Engineer: The target is a DUF4440 domain-containing protein from Burkholderiaceae: MNHASVKSAVDALEQQRCDATVSEDLLTLASLLDDDLTFVHSSGYVHDKPEYLTFLSDKIKTHKIVRAQSLAYQFLPELVITTGQLEQWLQRRSDGSEINIRALVTQVWIKRETGWKLLYLHSGRLSD

The starting design is a 64-residue minibinder: DDDAASDDSDLSQEEQIRLFGILLARVLYRANGGKLSDEIITALARVLRHYQRALEASAASSSQ

Predicted starting complex, target first:
Amino acid sequence: MNHASVKSAVDALEQQRCDATVSEDLLTLASLLDDDLTFVHSSGYVHDKPEYLTFLSDKIKTHKIVRAQSLAYQFLPELVITTGQLEQWLQRRSDGSEINIRALVTQVWIKRETGWKLLYLHSGRLSD
Amino acid sequence: DDDAASDDSDLSQEEQIRLFGILLARVLYRANGGKLSDEIITALARVLRHYQRALEASAASSSQ
């Protein structure tokens, strides 16, 4: 495994994930998510892949994401674990109320036959 | 009702670390063929230390 090349690939995919989320390109987003996704929100609530995609389409609009380069990378044979900061501006579709969240995000990307996919995302809310 | 966007579900820092550790370990276990190899355990420990340190640093910075 070439760590520099894996890091570059995963960083590019994370940028694509953020862009697809903001643009509501759910097809591109779905292509980046592993079928066994675990998505842990800063509230502690947990979604699988179809639940997360439905949540984005039905419940929340993501207006903007500012994604810092990851602070830490752990390389394993078929996995990369990343930790870094993310800030996002959300809006609830139900009543238009706005939410700003700054979080420490930890991800696991897994190497599949079709490329790297996001298997796990955990948002830990940072204090403001 | 899906409360994932709820603003009343904030976890304490300790609860966040505990949930993080449990879920990450489970994900890595499943992804590694039902094993927590020494390599996986070492990676988990590093990630947990980074996570804990980053949360503590953020708390100190935000309280100025």

Where do they meet?

Analyst: The binder's two helices lie across the target's strands, over Leu76, Ile81, Leu104, Val108 and Tyr120. Its N-terminal loop reaches the target's Tyr45 and Phe55, and the end of helix 2 meets Leu126 to Asp128. Nothing here is measured in a lab: structures and outcomes alike are computed predictions.

Engineer: Each variant is compared with the parent sequence, the best design so far. Does changing the binder's alanine 4 to glycine and serine 58 to alanine make it a better binder?

Analyst: No, it is predicted to be no different. Ala4, in the loop, packs against the target's His41, Tyr45 and Phe55, whereas Gly4 only grazes Phe55 and its neighbours. Ala58, in helix 2, keeps the target's Leu126 but loses serine's hydrogen bond to Arg102. Those lost contacts appear dispensable.

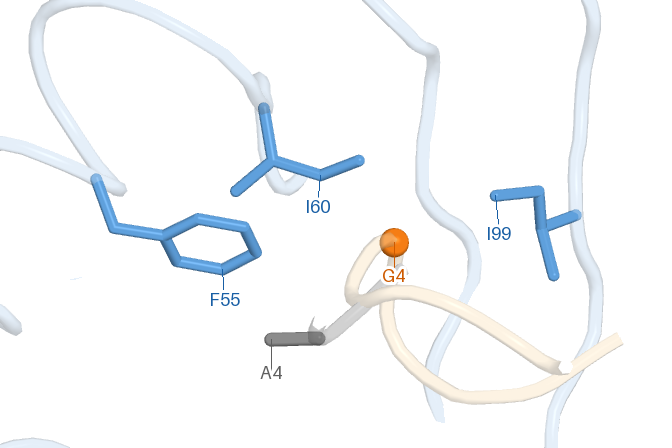
Alanine 4 to glycine near the target's Phe55, Ile60 and Ile99, with the old binder overlaid on the new pose: old side chain gray, new orange, target residues blue. In every panel, a dashed line is a polar contact in that particular model; the text goes by what most predictions agree on, which may be fewer bonds.

Engineer: Does alanine 59 to arginine strengthen the binder's hold?

Analyst: No, predicted binding stays roughly where it was. Either side chain at this helix 2 position just brushes the target's Ser127, so the added charge finds no partner.

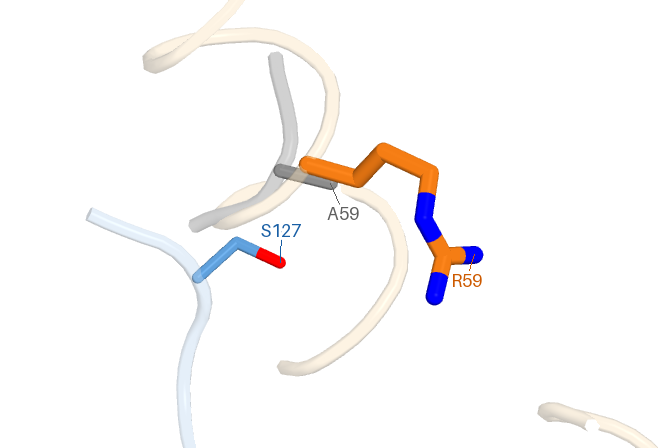
Alanine 59 to arginine beside the target's Ser127.

Engineer: Does leucine 24 to tryptophan, with serine 62 to histidine, reduce affinity?

Analyst: Yes, predicted affinity drops sharply, and no reliable pose emerges. In the parent sequence, Leu24 in helix 1 rests on the target's Tyr120, and Ser62 meets its Ser127 and Asp128. Tryptophan may be too bulky for that spot, but histidine could share the blame.

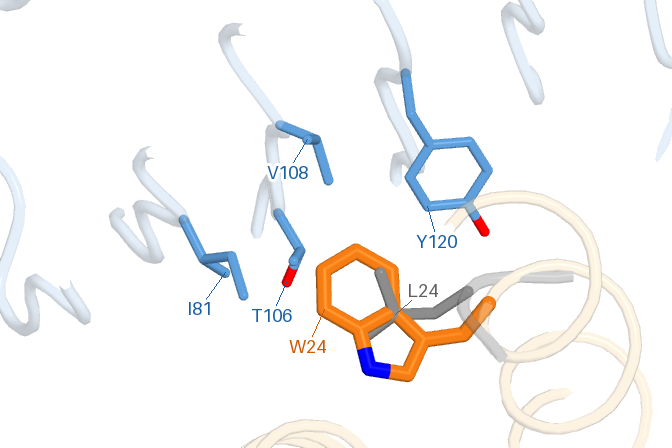
Leucine 24 to tryptophan among the target's Ile81, Thr106, Val108 and Tyr120.

Engineer: Do leucine 28 to phenylalanine and arginine 46 to histidine improve the binder?

Analyst: No, the prediction is far worse. Phe28, in helix 1, keeps leucine's contacts with the target's Ile81 and Val108 and adds Leu79, which the binder's Ala31 loses. In helix 2, the shorter His46 gives up arginine's hydrogen bond to the target's Gln74. Crowding, the missing bond or both could be responsible.

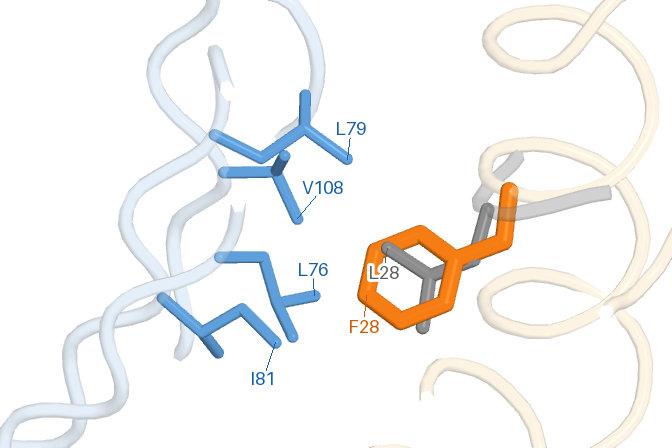
Leucine 28 to phenylalanine near the target's Leu76, Leu79, Ile81 and Val108.

Engineer: Do alanine 5 to valine and leucine 23 to valine tighten its grip?

Analyst: Yes, predicted binding strengthens, and this becomes the parent sequence. In the loop, Ala5 touches the target's Phe55, while branched Val5 also reaches Ile60, Leu90 and Ile99. Val23, in helix 1, largely withdraws from the target's Val40 and Tyr120, and the binder's Tyr51 gains His122. Filling the hydrophobic patch is a plausible cause, though neither change appears alone.

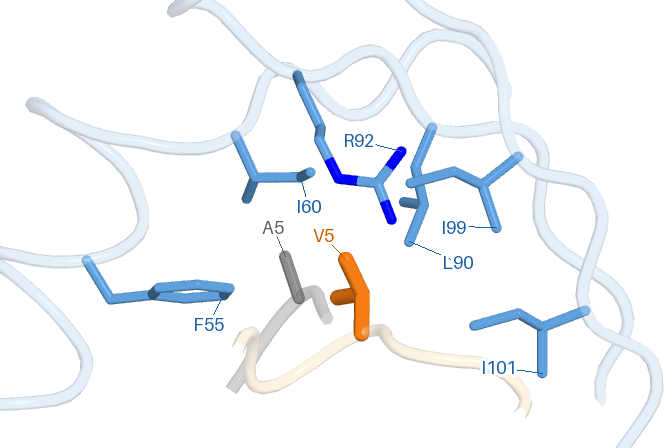
Alanine 5 to valine with the target's Phe55, Ile60, Leu90 and Ile99.

Engineer: Does alanine 31 to methionine lower affinity?

Analyst: Yes, it is predicted to fall a long way. Ala31, in helix 1, sits against the target's Leu79, but the longer methionine reaches Ile110 and Leu119 instead. The binder's Leu28 also loses Val108, and its Tyr51 loses His122. The extra length may unsettle the helices in this sequence.

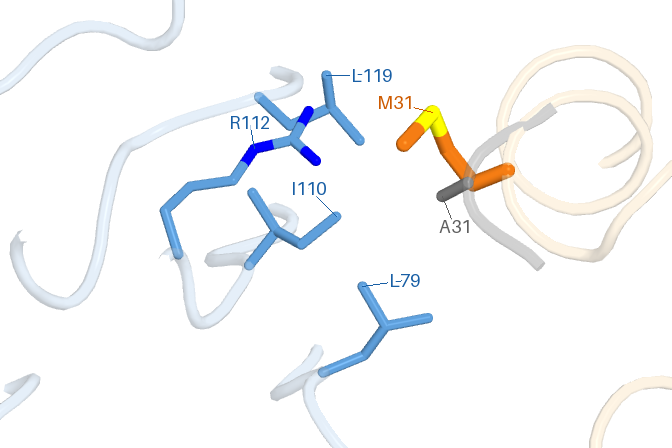
Alanine 31 to methionine near the target's Leu79, Ile110 and Leu119.

Engineer: Does pairing phenylalanine 20 to leucine with alanine 31 to methionine give a better binder?

Analyst: No, it is predicted to match the parent sequence, which stays. Leu20, in helix 1, keeps phenylalanine's contacts with the target's Thr106, Tyr120 and His122. Met31 now holds Leu79 as well as Ile110 and Leu119. The smaller residue at 20 offsets methionine's penalty, perhaps by letting the helix settle differently.

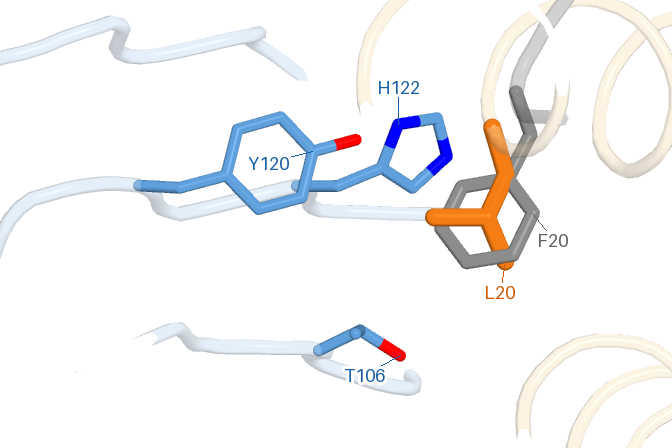
Phenylalanine 20 to leucine against the target's Thr106, Tyr120 and His122.

Engineer: Do tyrosine 51 to proline and alanine 54 to phenylalanine strengthen binding?

Analyst: No, modelled binding gets much weaker. Tyr51 lies on the target's Leu104, His122 and Gly124, but Pro51 makes no lasting contact. Phe54 only skims Leu104, where alanine fits snugly, and the pose shifts. Proline probably disrupts helix 2, though the bulky ring may contribute.

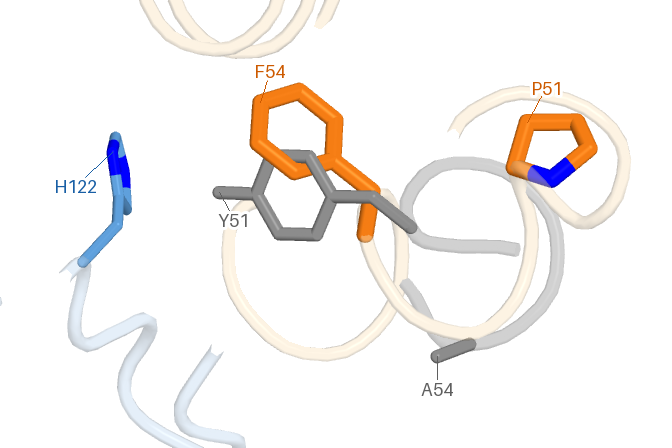
Tyrosine 51 to proline and alanine 54 to phenylalanine near the target's His122, with the old binder overlaid on the new pose.

Engineer: Do aspartate 3 to isoleucine and tyrosine 51 to leucine cost affinity?

Analyst: No, predicted affinity is about the same. In the loop, Ile3 trades aspartate's salt bridge with the target's Arg92 for packing on Tyr45 and a backbone hydrogen bond to Ser43. Leu51 keeps the target's Leu104 and swaps His122 and Gly124 for Thr83. A helix-friendly hydrophobic residue seems able to replace the ring here.

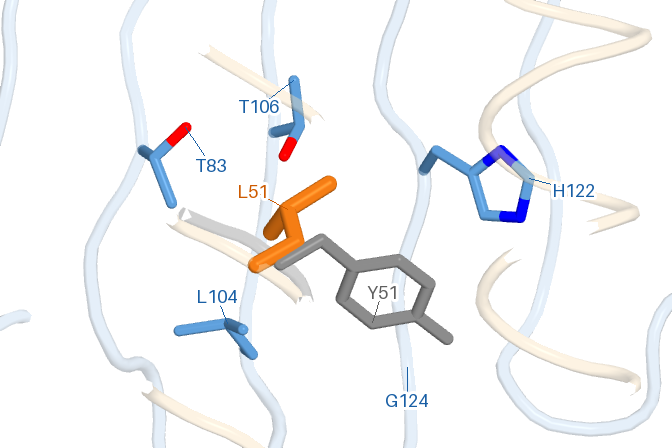
Tyrosine 51 to leucine among the target's Thr83, Leu104, His122 and Gly124.

Engineer: Is the binder better with alanine 4 to serine and aspartate 7 to proline?

Analyst: No, the prediction hardly moves. Ser4 loses the target's Phe55 but retains His41, Tyr45 and the backbone bond to Ser43. Pro7 packs against the target's Arg125 in place of aspartate's salt bridge. This loop seems to accept several arrangements.

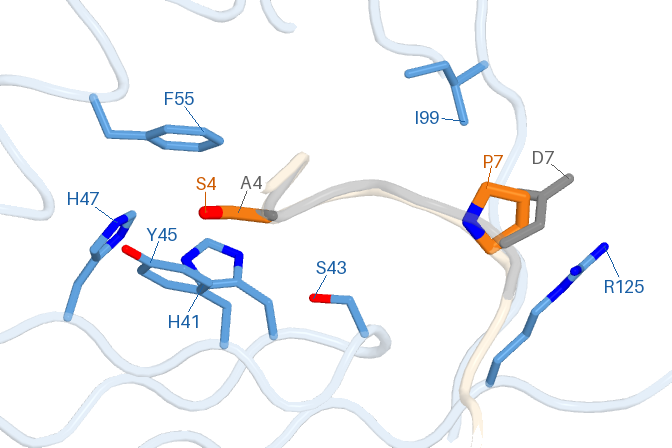
Alanine 4 to serine and aspartate 7 to proline near the target's His41, Ser43, Tyr45, Phe55 and Arg125.

Engineer: Does leucine 24 to glutamate strengthen the hold?

Analyst: No, predicted binding is far weaker, with no dependable pose. Leucine covers the target's Tyr120, and glutamate would put a charge on that largely nonpolar surface, where shedding water is costly. Together with the tryptophan variant, this suggests position 24 needs a medium-sized hydrophobic residue.

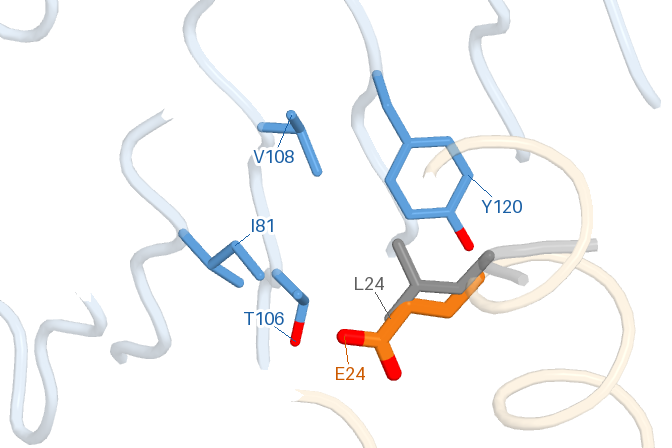
Leucine 24 to glutamate among the target's Ile81, Thr106, Val108 and Tyr120.

Engineer: Does glutamate 39 to proline reduce affinity?

Analyst: No, the prediction leaves it much as it is. Glu39 leans on the target's Leu76, which Pro39 scarcely reaches, so that contact seems minor. The position is early in helix 2, where proline is usually easier to accommodate.

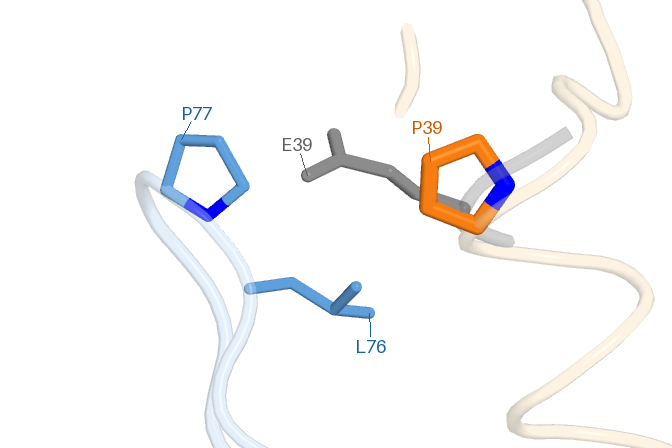
Glutamate 39 to proline beside the target's Leu76 and Pro77.

Engineer: Do aspartate 3 to glutamine and valine 27 to phenylalanine make a better binder?

Analyst: No, a far worse one is predicted, without a trustworthy pose. In the parent sequence, Asp3 pairs with the target's Arg92, and Val27 in helix 1 fits against Leu119 and Tyr120. The isoleucine 3 variant does without that salt bridge, so crowding by Phe27 is the likelier cause, though unproven.

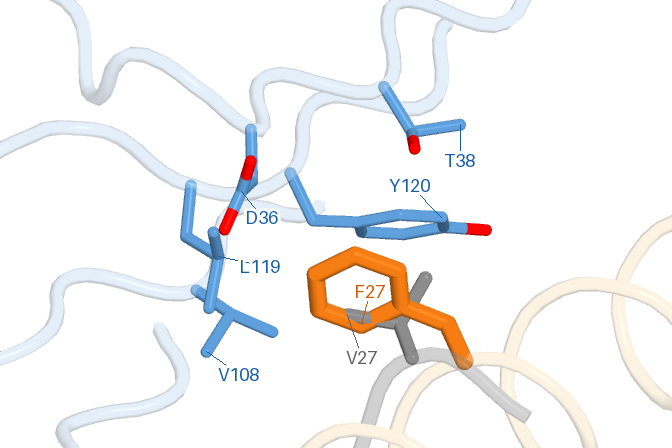
Valine 27 to phenylalanine near the target's Thr38, Val108, Leu119 and Tyr120.

Engineer: Does serine 58 to leucine strengthen binding?

Analyst: No, it is predicted to weaken greatly. Leu58 keeps the target's Leu126 and adds Gln85, but loses serine's hydrogen bond to the Ser127 backbone. The binder's Tyr51 also leaves His122 and Gly124. Since the earlier alanine variant manages without a hydroxyl, bulk is the more probable problem.

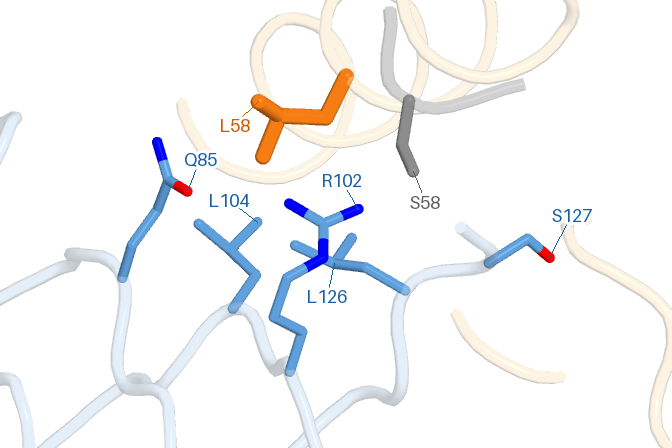
Serine 58 to leucine near the target's Gln85, Arg102, Leu126 and Ser127.

Engineer: Does glutamate 39 to tryptophan diminish affinity?

Analyst: Yes, the predicted loss is large. Trp39 keeps the target's Leu76 and adds Leu79, while the binder's Leu28 loses Val108 and its Ala43 loses Gln74. Proline is tolerated here, so size looks more relevant than lost charge. The contacts don't fully explain it, since the leucine 20 variant absorbs those same losses.

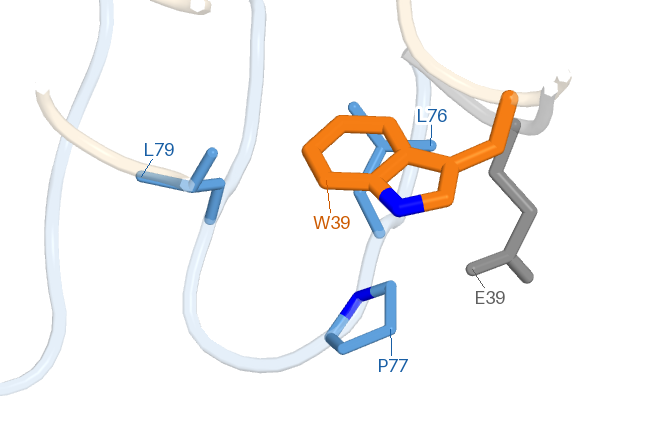
Glutamate 39 to tryptophan with the target's Leu76, Pro77 and Leu79.

Engineer: Do serine 6 to tyrosine and valine 27 to isoleucine improve the binder?

Analyst: No, it is predicted to be about equal. Ser6 makes little contact, whereas Tyr6 covers the target's Phe55, Ile60, Leu90, Ile99 and Ile101. However, the binder's Val5 loses Ile60, and Ala4 loses His41 and Phe55, so the loop may just be exchanging contacts. Ile27 keeps valine's packing on the target's Leu119 and Tyr120.

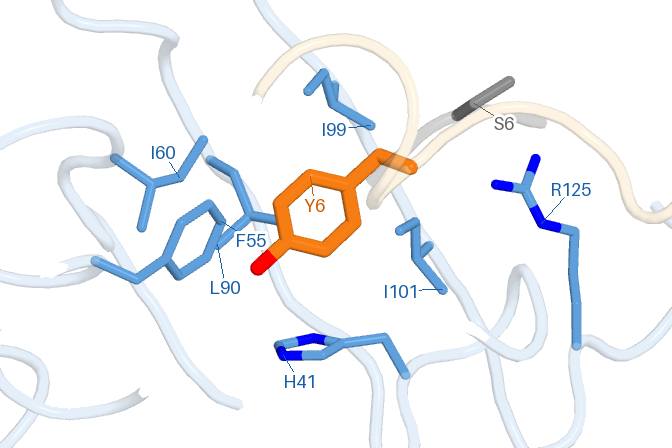
Serine 6 to tyrosine near the target's Phe55, Ile60, Leu90, Ile99 and Ile101.

Engineer: Does serine 61 to arginine strengthen the binder's hold?

Analyst: Yes, predicted binding is stronger, and the change is kept. Ser61, late in helix 2, has no stable partner. Arg61 reaches the target's Asp128 and forms a salt bridge, while the binder's Ser62 gains a hydrogen bond to Ser127. These gains apparently outweigh repulsion from the target's nearby Arg102.

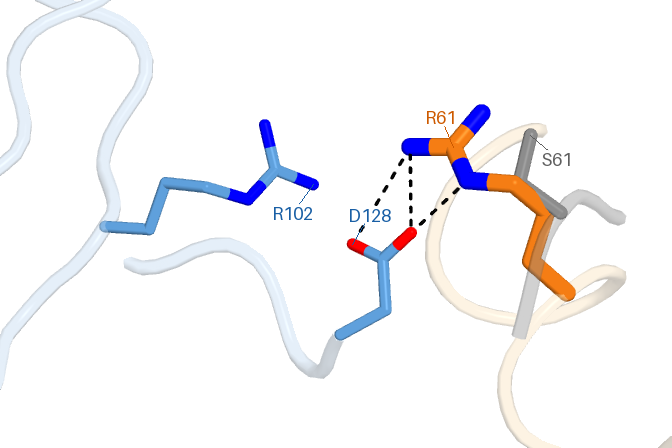
Serine 61 to arginine with the target's Arg102 and Asp128.

Engineer: Which design is best overall?

Analyst: The one carrying alanine 5 to valine, leucine 23 to valine and serine 61 to arginine, predicted to bind far better than the start: DDDAVSDDSDLSQEEQIRLFGIVLARVLYRANGGKLSDEIITALARVLRHYQRALEASAARSSQ

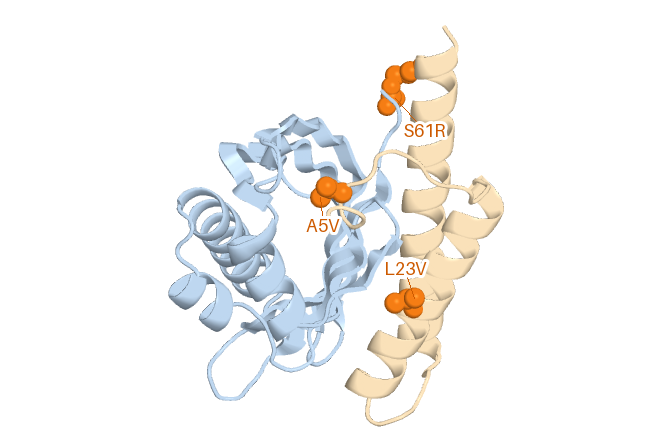
The final complex, target pale blue and binder pale orange, with side chains that differ from the start as orange spheres.

Engineer: So what does this target want from a binder?

Analyst: The predictions favor closely fitted hydrophobic side chains across its strands. In helix 1, that means phenylalanine or leucine at 20 against the target's Thr106 and His122, Leu24 and valine or isoleucine at 27 against Tyr120, Leu28 against Ile81 and Val108, and small Ala31 against Leu79. In helix 2, they favor tyrosine or leucine at 51 and Ala54 over the target's Leu104, with Arg46 retained for its hydrogen bond to Gln74.

At the edges, they favor Val5 on the target's Phe55 patch, seen only together with Val23, a small residue at 58, and Arg61 opposite the target's Asp128. They disfavor charge at 24, tryptophan at 39, leucine at 58, and methionine at 31 while Phe20 remains. Large rings at 24, 27, 28 or 54 and proline at 51 also look risky, though each appears only alongside another change.